Q: The target is a polymerase nucleotidyl transferase domain-containing protein from unclassified Betaproteobacteria.

Target sequence: MATDIVPIIAKMVRRIVRSCSPEKVILFGSHATGRADSDSDVDLLVVMKAVKSKARQEVALRMALRDFAIPKDIVVTTAEEFEWRKNVAGTIERPADRYGQVLYEKG

Starting minibinder: SGLFSPEEEERIINYILDNADNFSGKQLAISIAILKTFDPKNPEAKELIRVLKRKLRRAIKQDPGLRYLEKYLKQ

The two are predicted to dock like this:
Amino acid sequence: MATDIVPIIAKMVRRIVRSCSPEKVILFGSHATGRADSDSDVDLLVVMKAVKSKARQEVALRMALRDFAIPKDIVVTTAEEFEWRKNVAGTIERPADRYGQVLYEKG
Amino acid sequence: SGLFSPEEEERIINYILDNADNFSGKQLAISIAILKTFDPKNPEAKELIRVLKRKLRRAIKQDPGLRYLEKYLKQ
């Protein structure tokens, strides 16, 4: 019996929103394109208005989500960086913008 | 395993967290190696290793001269 990932992702997004009040949370990678298998990471791009350290914010979110027993990759960007990087080849933001699924957007 | 006290582990983690956005590929690899010596039940070290491995993978993708660091992406 396959585990339904959708409710798990929804719970993860709610916790992210409560933890850091992001501008947007985008599902990208194989789960967004329909190519995921049971071992695929849930890839989430967390777009924040501002952040002092992306690494610190990423670790804080991973710590907050560690009770979810699924592989996950949490990437933090800023709204300013997202707007220009989504137009640059080789960034995470470009495929997230083009092929991602927005799961949360503030206001 | 037990090379550092919990207090020393926390100081090292905080240094890495404060500086990792600007680390070179070599600095990322060194940081990963150090963190792997930490108490295996230190959850913050485990999560930091995962973040650093993603950054290292991206650095190697952008500069093939860093491919010799790929061994630090392994378990």

A: All structures and binding effects here are computed rather than measured.

Q: Is E44D predicted to be beneficial, detrimental or neutral?

A: Strongly detrimental. In the starting design, our reference, E44 on helix 3 rests against target M63. With aspartate, no reliable binding pose emerges. The shorter side chain may bring its charge too near the methionine while offering less carbon to pack with.

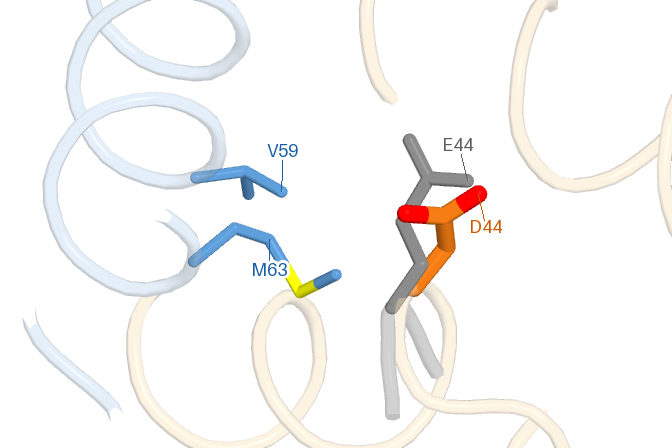
E44D beside target V59 and M63, with the old side chain gray, the new one orange and target residues blue. In every panel, a dashed line is a polar contact in that particular model; some don't hold up in repeat predictions, and the text doesn't count them.

Q: What's the predicted binding outcome of E44L?

A: An improvement. Leucine keeps the contact with target M63, and a nonpolar side chain presumably suits methionine better than an acid does. This design becomes the reference.

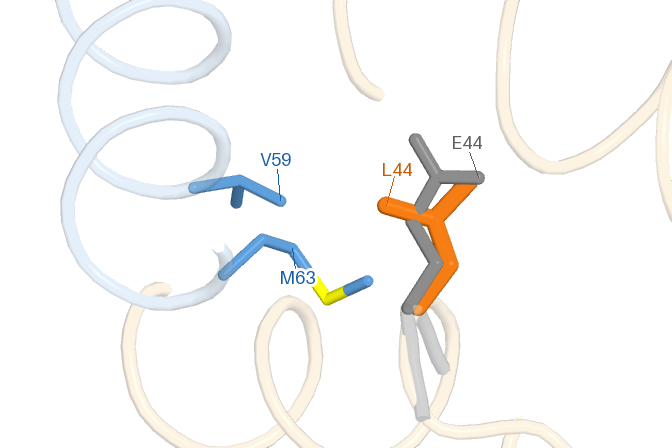
E44L with target V59 and M63.

Q: Say whether K26E/R50F raises predicted binding.

A: It does, and both mutations carry forward. On helix 3, F50 still lies against target R62, without arginine's clash of positive charges, and also reaches D73. Binder R54 gains a hydrogen bond to the target's I74 backbone. Position 26 on helix 2 makes no lasting contact either way, so R50F is the likelier cause, though it isn't tested alone.

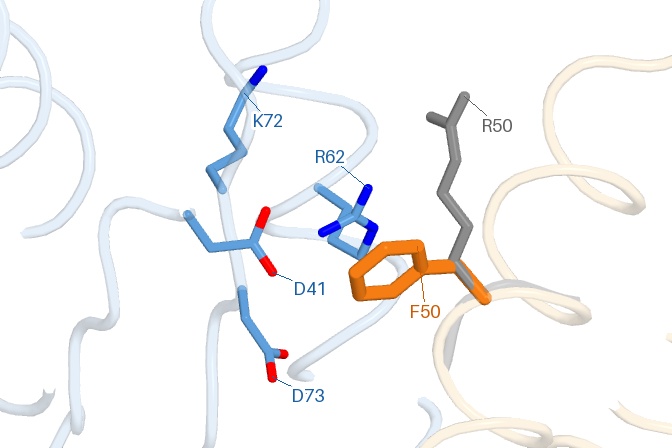
R50F with target D41, R62, K72 and D73.

Q: Where does V51A/K55I stand relative to the reference?

A: Far behind in the predictions, with no dependable pose. In the reference's helix 3, V51 nestles against target E58 and V59, while K55 touches A55 and forms a salt bridge with E58. Alanine offers less bulk and isoleucine no charge, so either could be responsible.

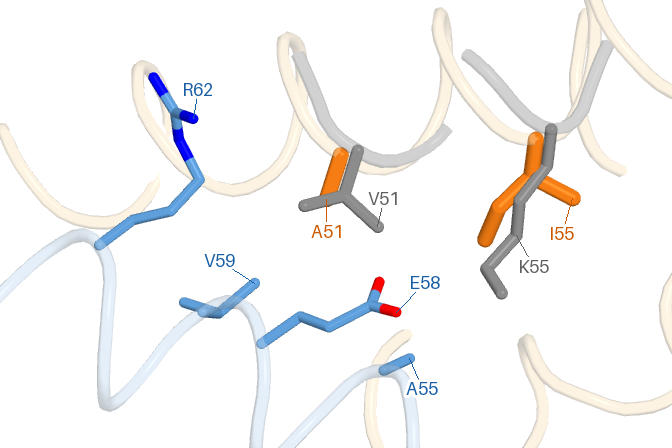
V51A/K55I with target A55, E58, V59 and R62.

Q: Should I prioritize E47D when choosing which binders to make?

A: No; predicted binding falls. E47 on helix 3 lies against target R62, M63 and R66, pairing with R62's charge. Aspartate forms salt bridges with both arginines but stops packing against M63 and R66, as does binder P43. Although binder V51 picks up target A55, the lost packing seems to outweigh the gains.

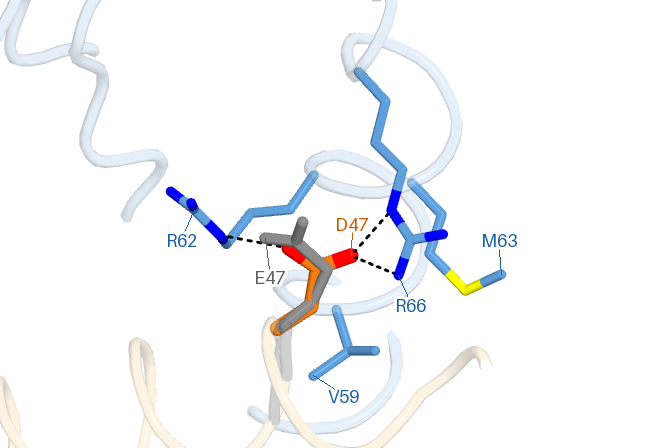
E47D with target V59, R62, M63 and R66.

Q: Which predicted label fits L17F/L48M/R58Q: beneficial, detrimental or neutral?

A: Detrimental. F17 on helix 1 keeps leucine's contacts and adds target A55. On helix 3, M48 still meets target V59, and Q58 still touches I92 but loses arginine's hydrogen bond to the G90 backbone, which binder Q62 now supplies. Binder N14 also loses its hydrogen bond to target R56. The decline can't be assigned to any one mutation.

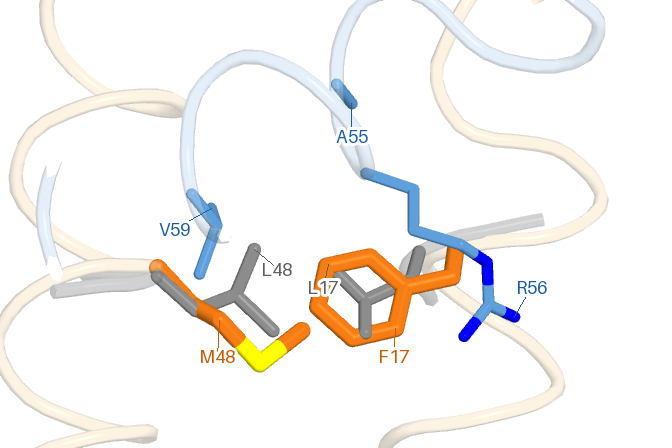
L17F/L48M with target A55, R56 and V59.

Q: What does K55R do to predicted binding?

A: It improves it, giving a new reference. Like lysine, arginine touches target A55 and forms a salt bridge with E58. Its broader charged group might pair better, but the unchanged contacts don't explain the gain.

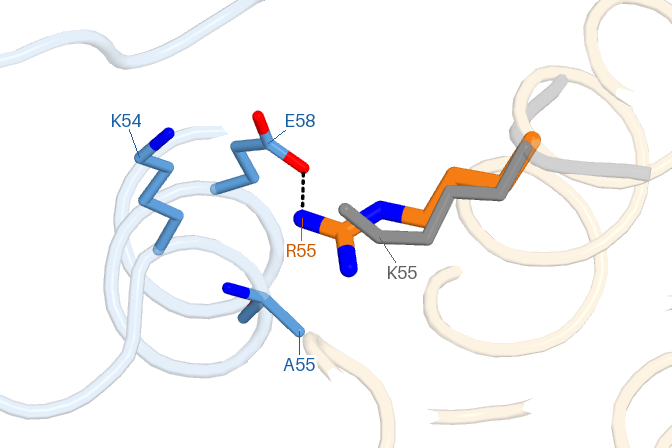
K55R with target K54, A55 and E58.

Q: Does N14D raise predicted binding?

A: No, it stays about flat, and N14 remains. On helix 1, a hydrogen bond to target R56 becomes a salt bridge. Binder D18 already pairs with that arginine, so another acid may add little.

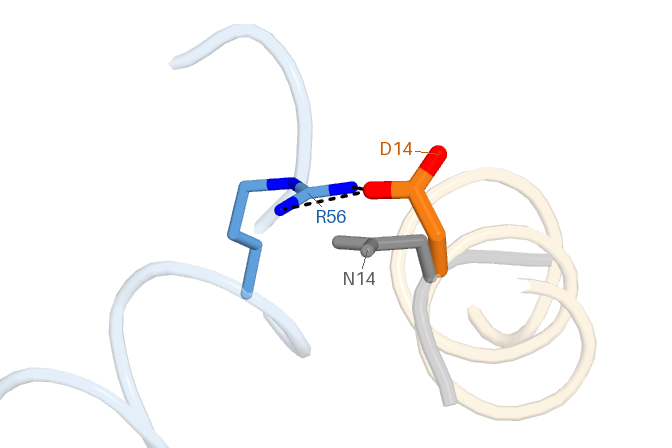
N14D with target R56.

Q: How does I30A/G65S/K71P compare with the reference?

A: It is predicted to come out ahead, and all three mutations are kept. Position 30 on helix 2 and positions 65 and 71 on helix 4 have no persistent target contact before or after. An effect on the binder's own fold is possible, but the contacts give no explanation.

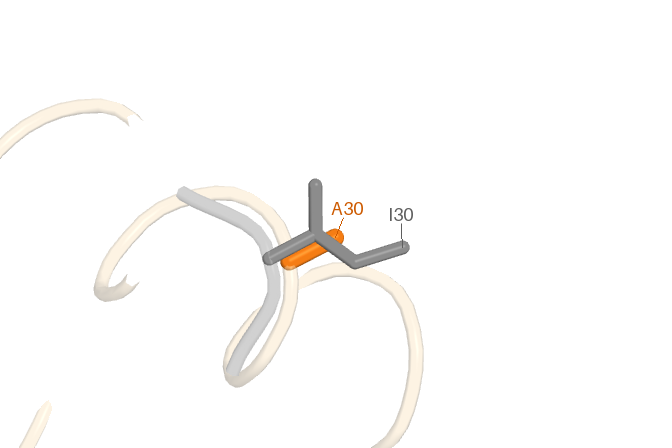
I30A, with no target residue near enough to draw.

Q: Is R54H/R55A worth prioritizing?

A: No; binding is expected to drop. Binder R54 on helix 3 forms salt bridges with target E58 and D73, touches V75 and hydrogen-bonds to the I74 backbone. Histidine only packs against D73, and alanine at 55 loses hold of the target, leaving E58 without either arginine. Binder L44 also loses target M63, and binder R58 its bond to G90. The mutations' separate shares are unclear.

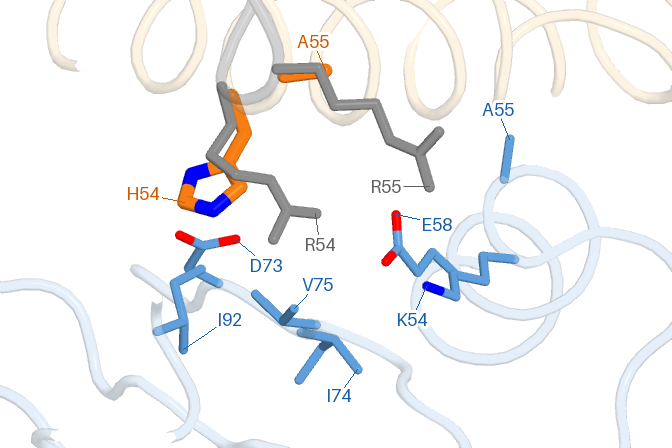
R54H/R55A with target K54, A55, E58, D73, I74, V75 and I92.

Q: Would you label D18L/L44A/E47D beneficial, detrimental or neutral?

A: Severely detrimental, by prediction. L18 on helix 1 gives up the salt bridge and only grazes target R56, which also loses its bond to binder N14. A44 leaves target M63 and just brushes V59, while D47 again trades packing for a salt bridge with R66. E47D alone costs less, suggesting that one or both of the others add harm.

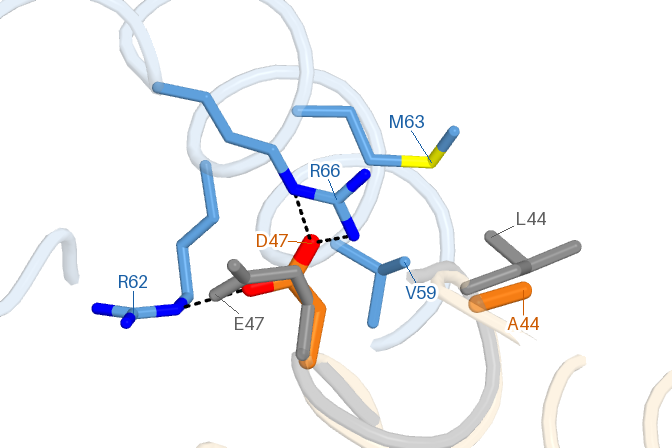
L44A/E47D with target V59, R62, M63 and R66.

Q: What binding outcome is expected for R54E?

A: No meaningful shift, so R54 stays. Glutamate loses arginine's contacts and puts a negative charge near target D73, and binder R58 loses its bond to target G90. The contacts don't explain this tolerance, but it suggests R54 contributes less than its many interactions imply.

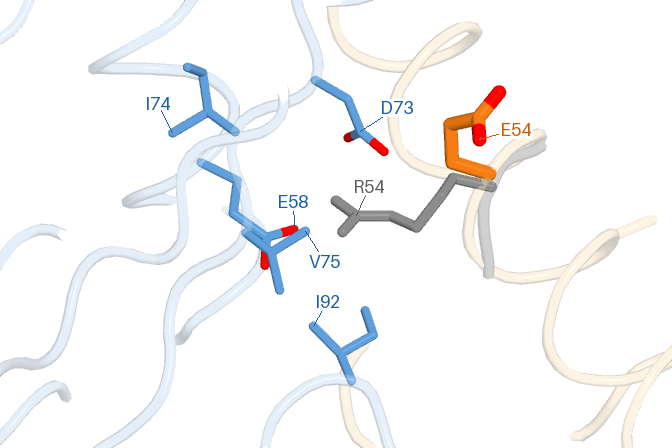
R54E with target E58, D73, I74, V75 and I92.

Q: Say whether D21V raises computed binding.

A: It doesn't; it lowers it sharply. D21, in a binder loop, sits against target S53 and K54 and hydrogen-bonds to the backbone of K54 and A55. Valine's side chain cannot accept hydrogen bonds and makes no stable contact, and binder L17's new contact with target A55 doesn't compensate. Aspartate probably anchors the binder by capping the start of this target helix.

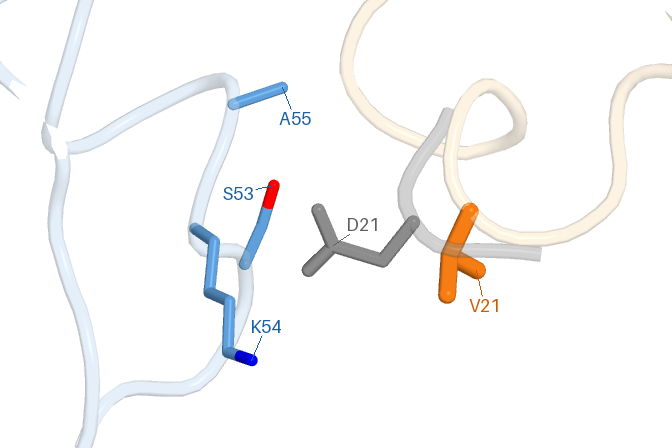
D21V with target S53, K54 and A55.

Q: Where do the predictions place F50R/R55K relative to the reference?

A: Behind it. Restoring arginine at 50 brings back the like charge beside target R62 and drops the D73 contact. Lysine at 55 keeps the same partners, while binder D21 stops packing against target S53. Both reversions may contribute, consistent with the earlier gains.

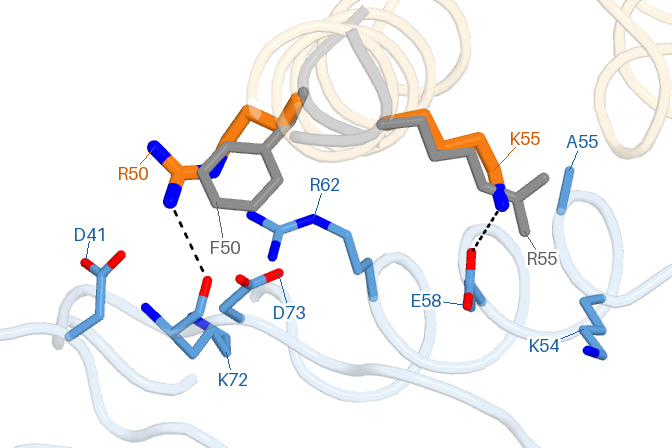
F50R/R55K with target D41, K54, A55, E58, R62, K72 and D73.

Q: Should I give R54M priority?

A: No particular reason; predicted binding is about unchanged, and the reference stands. Methionine retains only the packing against target D73. Binder F50 gains target K72, and binder R58 swaps its bond to G90 for a salt bridge with D73. Together with R54E, this suggests position 54 needn't be positive.

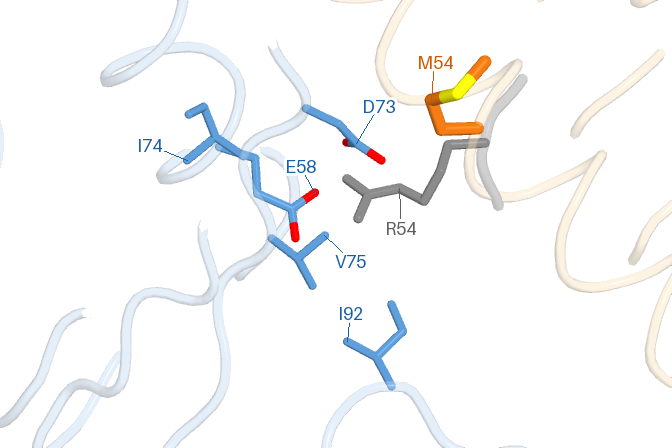
R54M with target E58, D73, I74, V75 and I92.

Q: Is L17D computed to be beneficial, detrimental or neutral?

A: Detrimental. Aspartate keeps the backbone hydrogen bond to target S53 and the packing against R56, but loses V59. Binder N14 gains a backbone bond to target R56 and binder V51 meets A55, yet these apparently don't replace leucine's hydrophobic contact.

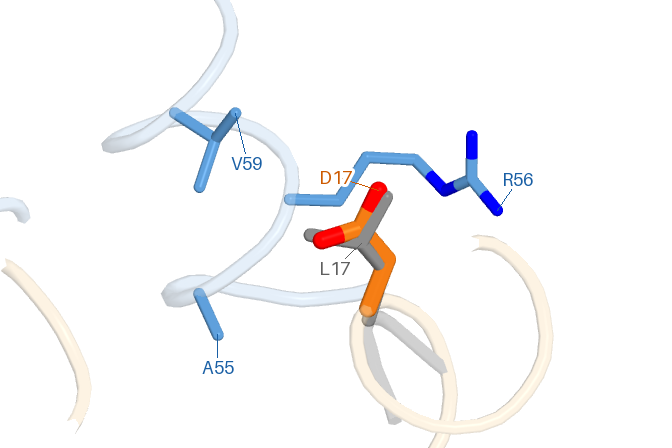
L17D with target A55, R56 and V59.

Q: What's the predicted outcome of R58Y?

A: No real change, so R58 stays. Tyrosine preserves the hydrogen bond to the target's G90 backbone and packs against G90 instead of I92. Either long hydrogen-bond donor seems able to serve this loop.

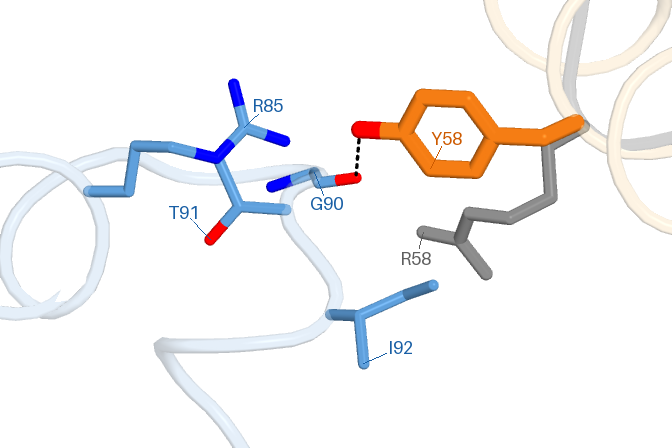
R58Y with target R85, G90, T91 and I92.

Q: Which design is best overall?

A: The one carrying K26E/I30A/E44L/R50F/K55R/G65S/K71P. It is predicted to bind far better than the start, with a confidently modelled interface.

Its sequence is: SGLFSPEEEERIINYILDNADNFSGEQLAASIAILKTFDPKNPLAKELIFVLKRRLRRAIKQDPSLRYLEPYLKQ

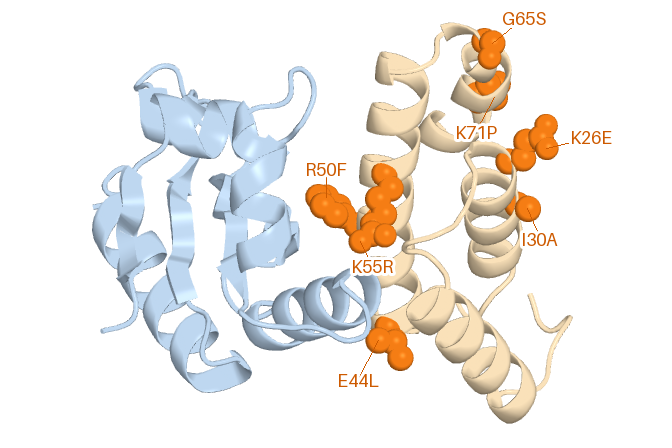
The final complex, with the target pale blue, the binder pale orange and side chains that differ from the start as orange spheres.

Q: What does this target want from a binder?

A: The predictions favor close packing along the target helix from K54 to M63. Binder L17, L48 and V51 gather around V59, leucine at 44 covers M63, and E47 combines reach with a charge that complements R62. Phenylalanine at 50 appears preferable to arginine there, though it never changes alone.

They also favor well-placed polar groups: aspartate at 21 for the target's K54 and A55 backbone, arginine at 55 for E58, and probably D18 for R56. Position 14 accepts asparagine or aspartate, 54 arginine, glutamate or methionine, and 58 arginine or tyrosine.

The predictions argue against aspartate at 17, 44 or 47, valine at 21, a positive charge beside target R62, and shrinking V51 while removing the charge at 55. An extra salt bridge is no guarantee of better predicted binding, especially when it costs packing.